# Mutations in a nanobody modelled against a Streptomyces lipocalin-like protein

The target was a lipocalin-like domain-containing protein from Streptomyces.

Target sequence: MPLPRSRSDRDAPSPLPAAAGVWRALVRRPRETSTATFVLGPRGTAVLLSGTAGHGSWSTTDTGVFSYRITEPLIGADGRCTGWVDVDQTGVLRGAVFTSRGVSRVHDARGVLRSRVPVAVLARRWE

Starting nanobody, numbered sequentially along the chain: DVQLVESGGGLVQPGGSLRLSCAASESIANFIVMAWYRQGPGEQRELVAVIISDGSTGYADSVKGRFTISRDNAKNMVYLLMSNLRPEDTAVYYCNRSDYGPWGQGTQVTVSS

Modelled complex:
Amino acid sequence: MPLPRSRSDRDAPSPLPAAAGVWRALVRRPRETSTATFVLGPRGTAVLLSGTAGHGSWSTTDTGVFSYRITEPLIGADGRCTGWVDVDQTGVLRGAVFTSRGVSRVHDARGVLRSRVPVAVLARRWE
Amino acid sequence: DVQLVESGGGLVQPGGSLRLSCAASESIANFIVMAWYRQGPGEQRELVAVIISDGSTGYADSVKGRFTISRDNAKNMVYLLMSNLRPEDTAVYYCNRSDYGPWGQGTQVTVSS
């Protein structure tokens, strides 16, 4: 897919960098903070590594503003799925750092919504 | 259960190259993510490289430009091509679909003059 339509020799402002990349993150919840790795692919795939791999998509919604949605399965000690988490976040990119906020929705294995957890993320580009 | 078996490690001089292989017991075509991790002596396991289903890759800064992750769905293989190896790359290397177990035995890479 294209691509910004015009790139001119005139002095147009450059858009802010996309959030594509690999990010190491602190994930804050009301009772705990944990670490995670986010992979935001340049074609819009999103991957979360924080225990069980979650996947979804991300997109730019405005200059320096993006959103991501990731489904993370919950896997018990026996390897069976015990539910899933829908992660829904809006982020702001500032240089090599982003912050994002949103709500994670936790479902049990039958699909019953069990909790909504407010989540804030502070992430630094992995190198 | 999918079993992942790492191979291809060995003893190599600084500046050398190795290709690690990760063989899966089942098709990897549906895997959204595959990654290589490493654990050096006395260190925590760290993510080194990742490849996702749209072909995108990511690398730890310490290995960018030297390591290449790839996958071959037809052979059920994920690879890590390592070049310009340094002593600090010495570690047991693991492939995995997540950042917790189960982990395989791994494959030892030792870079020593």
């Amino acid at each position: 897919m294209p691509l910004p339509r015009s790139r001119s020799d005139r002095d147009a402002p450059s858009p802010l960098p996309a959030a594509a990349g690999v990010w190491r993150a602190l994930v804050r919840r009301p009772r705990e903070t944990s670490t995670a790795t986010f992979v935001l692919g340049p074609r819009g795939t999103a991957v979360l590594l924080s225990g069980t791999a979650g996947h979804g998509s991300w997109s730019t919604t405005d200059t320096g503003v993006f959103s991501y949605r990731i489904t993370e399965p919950l896997i018990g000690a026996d390897g069976r799925c015990t539910g899933w988490v829908d992660v829904d976040q809006t982020g702001v990119l500032r240089g090599a750092v982003f912050t994002s906020r949103g709500v994670s929705r936790v479902h049990d294995a039958r699909g019953v919504l069990r909790s909504r957890v407010p989540v804030a993320v502070l992430a630094r580009r992995w190198e | 259960d999918v079993q992942l078996v790492e191979s291809g490690g060995g003893l190599v001089q600084p500046g050398g190259s190795l290709r690690l292989s990760c063989a899966a017991s089942e098709s990897i075509a549906n895997f959204i993510v595959m990654a290589w991790y490493r654990q050096g002596p006395g260190e925590q396991r760290e993510l080194v490289a990742v490849i996702i289903s749209d072909g995108s890759t990511g690398y730890a800064d310490s290995v960018k430009g030297r390591f290449t992750i790839s996958r071959d769905n037809a052979k059920n293989m994920v690879y890590l091509l390592m070049s310009n190896l340094r002593p600090e790359d010495t570690a047991v290397y693991y492939c995995n679909r997540s950042d917790y177990g189960p982990w395989g035995q791994g494959t030892q890479v030792t870079v020593s003059s």

All structures and binding effects described here were predicted by computation, and none was measured in the laboratory.

## CDR3 and the target loop at G51

The first mutant, D99E in the binder's CDR3, raised predicted affinity and became the current lead. D99 had formed a hydrogen bond to the backbone of target G51, whereas E99 only grazed target L49 and G51. Glutamate offers the same charge with a longer reach, but these sparse contacts did not explain the gain.

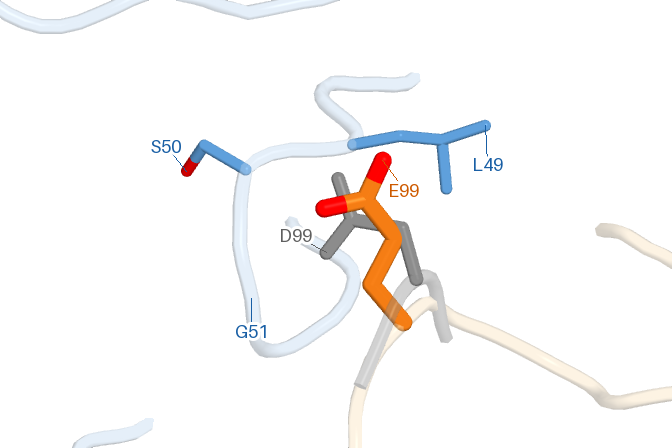
D99E beside target L49, S50 and G51, with the old side chain in gray, the new one in orange and target residues in blue. These views use one predicted model apiece and draw its polar contacts as dashes; only those that persist from model to model count as bonds in the text.

Y100F, next along CDR3, left predicted affinity about the same, and the lead retained Y100. Both residues bonded to target G51 backbone to backbone, and F100 also packed against it. A main-chain bond needs no tyrosine hydroxyl, which may be why its removal mattered little here.

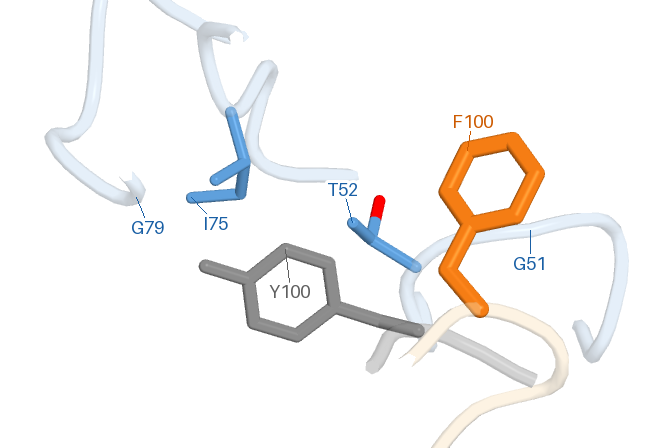
Y100F with target G51, T52, I75 and G79.

## CDR2 and CDR3 along target residues 41–53

With D54Y in CDR2, the modelled interaction became far weaker. The backbone of D54 had been hydrogen-bonded to target R43, but the mutant had no reliable binding pose. A large, neutral ring may be a poor substitute for a short acid beside this arginine-bearing loop.

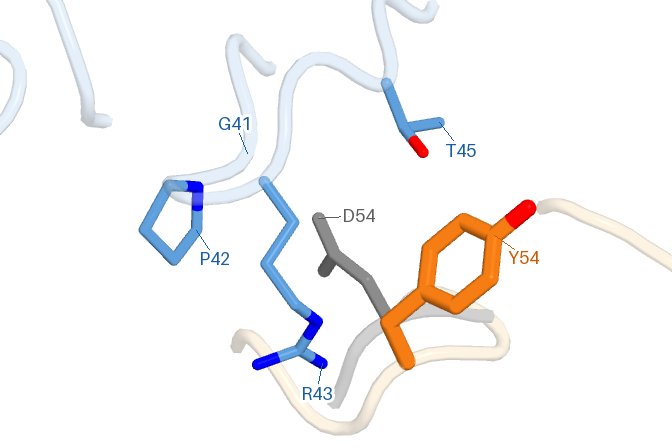
D54Y laid onto the earlier design's pose, near target G41, P42, R43 and T45.

Predicted affinity fell sharply for G58S+S98M. In the lead, G58 of CDR2 lay lightly against target V22 and W126, and S98 of CDR3 packed on target A53. The mutant could not be placed with confidence, and the loss could not be assigned to either mutation alone.

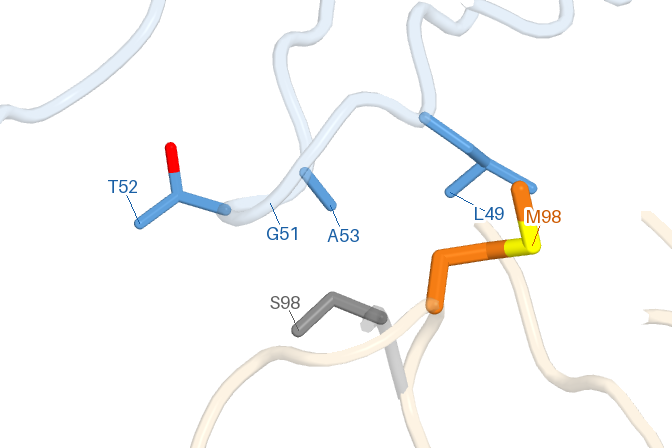
S98M superimposed on the earlier design's pose, with target L49, G51, T52 and A53.

S56A+S98N strengthened the modelled interaction, and both mutations joined D99E in the current lead. A56 in CDR2 skimmed target G41 and P42, as serine had. At binder position 98, packing on target A53 gave way to a hydrogen bond between the two backbones. The binder's D54 also gained packing on target G41 and hydrogen bonds to the backbone of R43 and T45. Both loops may have become better seated, although neither mutation was tested separately.

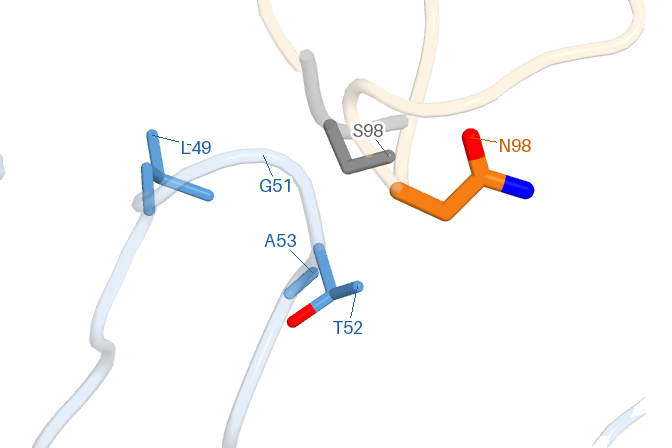
S98N with target L49, G51, T52 and A53.

G55V+N98M caused a large drop in predicted affinity. G55 in CDR2 had made no steady contact, while N98 had supplied the backbone bond to target A53. No dependable pose emerged. Valine could have restricted a turn that relied on glycine, or methionine could have unsettled CDR3. Both mutants carrying M98 had fared badly, but each had a second mutation.

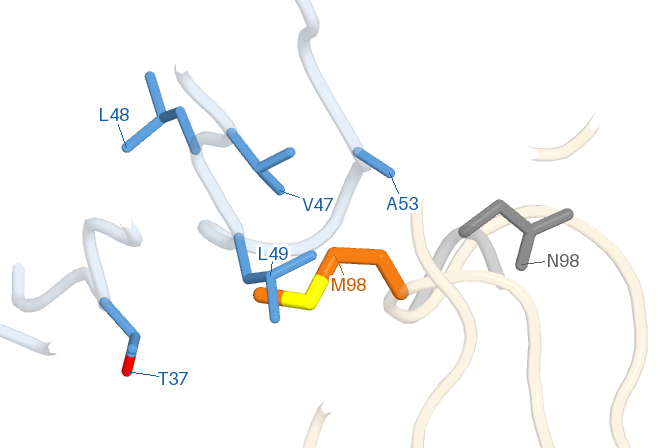
N98M overlaid on the earlier design's pose, among target T37, V47, L48, L49 and A53.

The modelled interaction was essentially unchanged by S53A in CDR2, which was not kept. The binder's serine had only brushed target T45, and the alanine made no lasting contact. The hydroxyl therefore appeared to contribute little.

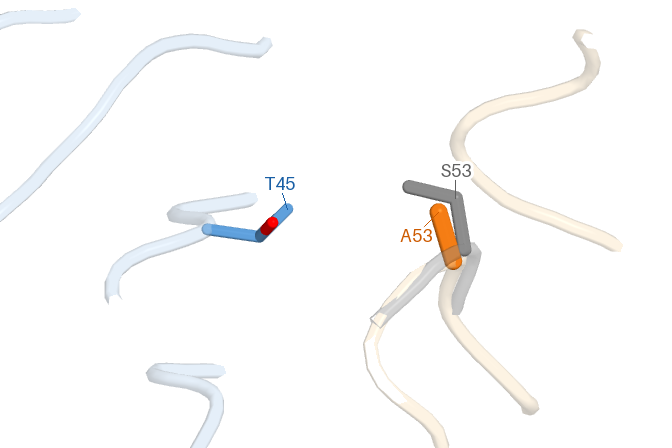
S53A near target T45.

R97K in CDR3 made little difference to predicted affinity, so R97 stayed. Arginine and lysine both made only glancing contact with target A53. This peripheral position seemed to accept either long, positively charged side chain.

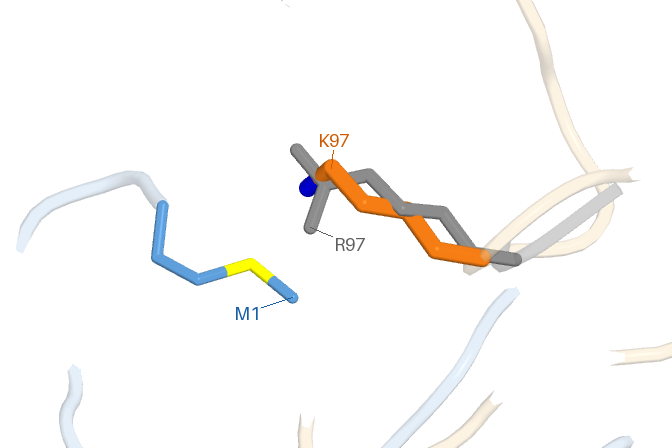
R97K shown with target M1.

## CDR2 and target residues 39–47

D54S greatly weakened the modelled interaction. In the current lead, D54 packed on target G41, R43 and T45 and hydrogen-bonded to the backbone of the latter two. With serine, no trustworthy pose was found. Because a small residue had now failed as well as a large one, bulk alone was an unlikely explanation, and the missing carboxylate was a plausible common cause.

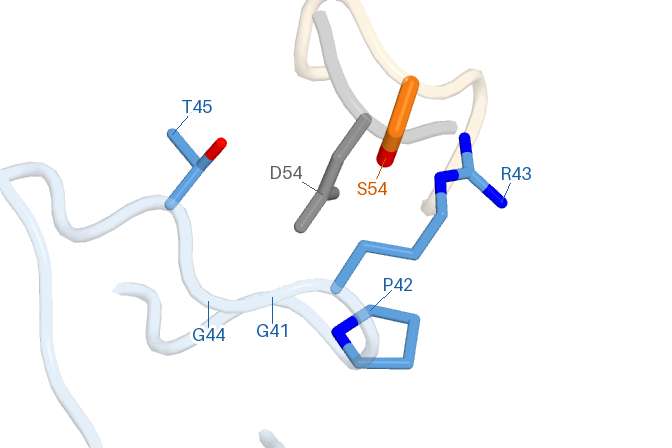
D54S laid onto the earlier design's pose, beside target G41, P42, R43, G44 and T45.

For D54Y+R97I, predicted affinity was far below that of the lead, and the binding pose was uncertain. The mutant replaced both the aspartate that gripped the target's R43 loop and the arginine that grazed target A53. D54Y alone had been damaging in an earlier lead and could account for this result, leaving the effect of R97I unknown.

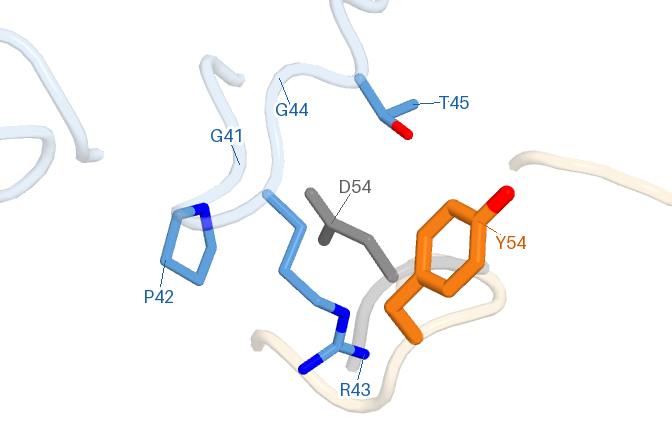
D54Y superimposed on the earlier design's pose, with target residues G41 through T45.

G55Q lowered predicted affinity. Neither glycine nor glutamine touched the target consistently, so direct contacts offered no explanation. Glycine permits backbone angles that other residues disfavor, and it may have helped the CDR2 turn present neighboring D54. That reading also fitted the earlier mutant containing G55V.

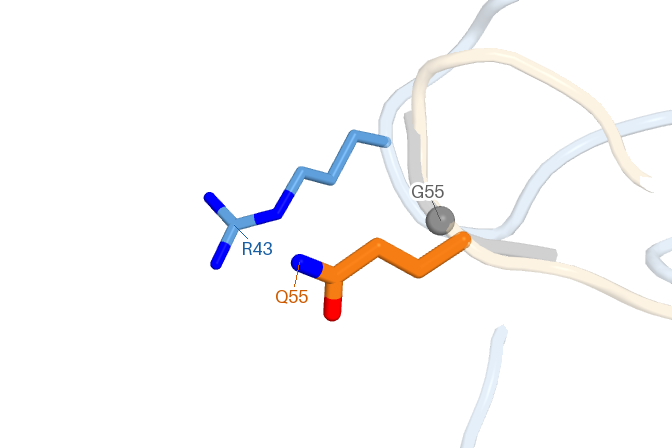
G55Q near target R43.

I52T in CDR2 made the modelled interaction much weaker. The binder's I52 had packed on target V39, T45 and V47, a largely nonpolar strand surface, and the mutant lacked a convincing pose. Threonine is branched like isoleucine but smaller and polar, so it probably covered the valines less well.

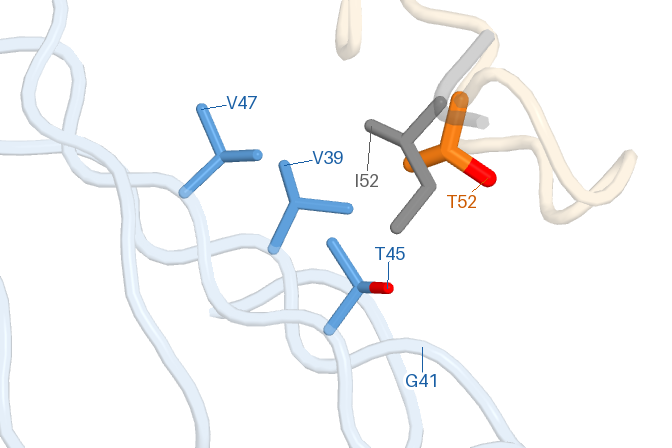
I52T with target V39, G41, T45 and V47.

Predicted affinity also dropped steeply with D54N. No reliable pose remained to show whether the packing and hydrogen bonds to the target's R43 loop could survive. Asparagine nearly matches aspartate in shape, but it is neutral and replaces an acceptor oxygen with a donor group. This suggested a need for the carboxylate itself, which can accept bonds from backbone amides and complement a nearby arginine.

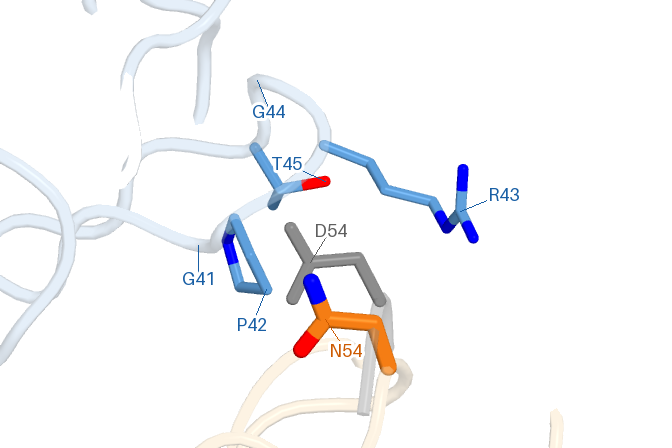
D54N beside target G41, P42, R43, G44 and T45.

## CDR3 and both target loops

N98I brought a large fall in predicted affinity. The backbone bond to target A53 was replaced by packing on target L49 and A53, and the binder's D54 gained packing on target P42. The added nonpolar contact did not compensate. Together with the serine, asparagine and methionine variants, this suggested that a small polar residue better suited the local shape of CDR3.

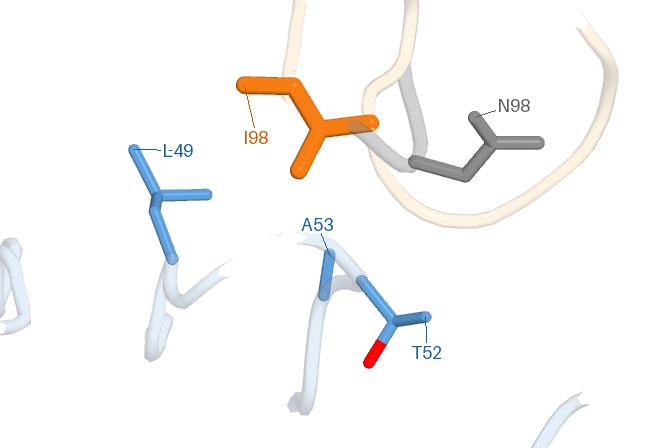
N98I with target L49, T52 and A53.

Y100F, now tested in the lead carrying A56 and N98, weakened the modelled interaction. Y100 had packed on target T52 and I75, whereas F100 kept I75 and formed a backbone bond with target G51. Elsewhere in the binder, D54 gained a hydrogen bond to target T45 and N98 packed on target A53, but E99 lost its bond to the backbone of target S50. That loss may have outweighed the gains. Since the same mutation had earlier been neutral, its effect evidently depended on its surroundings.

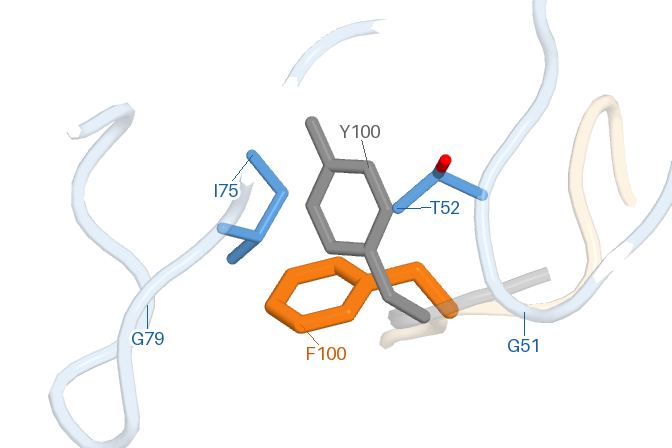
Y100F alongside target G51, T52, I75 and G79.

D54E+E99K sharply reduced predicted affinity. E54 preserved the aspartate's contacts and added a bond to the backbone of target G44. E99 had packed on target L49 and G51 and bonded to the backbone of S50 and G51, but K99 merely brushed target G51, T52 and I75. The binder's Y100 also lost its packing on target T52. The contacts pointed toward the charge reversal at position 99, although a cost from the longer E54 could not be excluded.

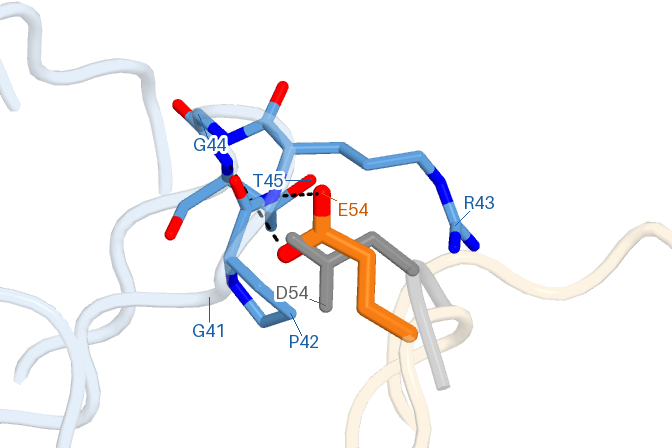
D54E with target residues G41 through T45.

## CDR2 and CDR3 facing the target strands

With G58F in CDR2, predicted affinity rose greatly, and this mutant became the current lead. Glycine had scarcely reached target V22, whereas the phenylalanine packed on target G21, V22 and V39. Its ring probably covered a nonpolar patch that glycine or a small serine could not fill.

The pose also shifted. The binder's I32 gained packing on target V47, V33 gained packing on target L49, and N98 bonded to the backbone of target G51. In exchange, binder V50, I52 and D54 lost packing on target V39, V47 and G41, respectively. The benefit may thus have included a better overall fit.

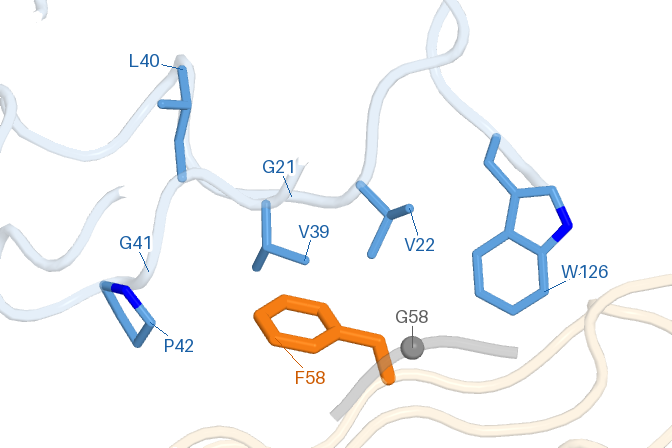
G58F among target G21, V22, V39, L40, G41, P42 and W126.

Y100H produced no appreciable change in the modelled interaction and was not adopted. In the shifted pose, Y100 packed on target S50 and hydrogen-bonded to the backbone of target T35. Histidine kept the packing without the bond, suggesting that a polar aromatic ring was sufficient there.

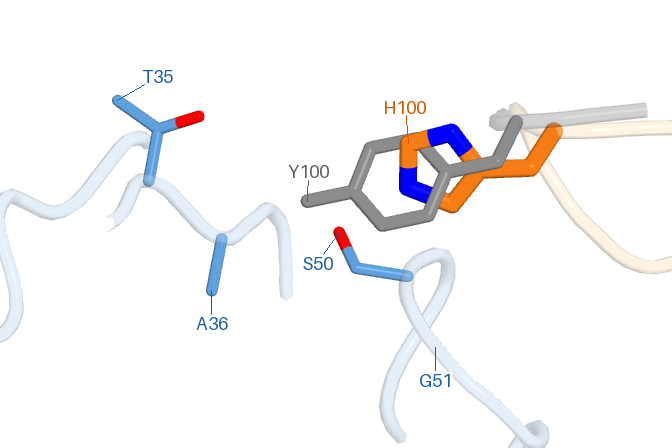
Y100H with target T35, A36, S50 and G51.

## The whole interface

The best design was S56A+G58F+S98N+D99E. Its predicted affinity was far higher than that of the starting nanobody, and its interface was modelled with confidence.

Final sequence: DVQLVESGGGLVQPGGSLRLSCAASESIANFIVMAWYRQGPGEQRELVAVIISDGATFYADSVKGRFTISRDNAKNMVYLLMSNLRPEDTAVYYCNRNEYGPWGQGTQVTVSS

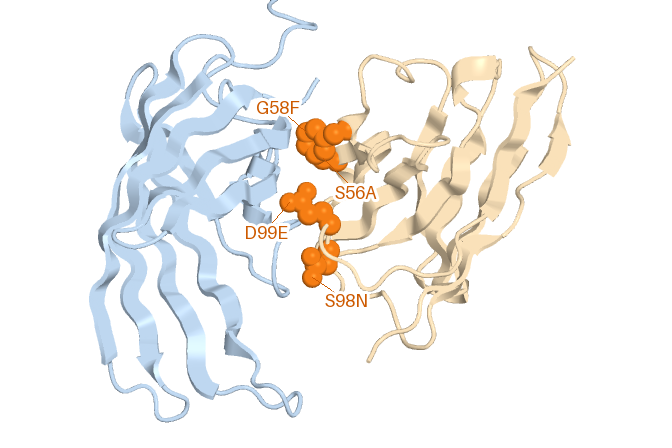
The final complex, with the target in pale blue, the binder in pale orange and side chains that differ from the start as orange spheres.

The predictions favored nonpolar coverage of the target's strands: an aromatic F58 over target G21, V22 and V39, and an aliphatic I52 against V39. Binder I32 and V33 packed on target V47, with I32 also reaching H55 and V33 reaching L49. Framework L47 and A60 met target W126. None of these CDR1 or framework positions was varied.

At the target's loops, the predictions favored aspartate at binder position 54 beside R43, glycine at 55 and a small polar residue at 98, where asparagine bonded to the backbone of target G51. A56 rested on target P42. Glutamate was preferred at 99, finally forming a salt bridge with target R24, hydrogen-bonding to T37 and the L49 backbone, and packing on L49 and S50. Position 100 accepted tyrosine or histidine, and positions 53 and 97 tolerated conservative changes.

The changes to avoid, according to the predictions, were a neutral residue at 54, a small polar one at 52, a side chain at 55 and a bulky hydrophobe at 98. Phenylalanine at 100 was neutral at best, and lysine at 99 remained suspect, although it was never tested alone.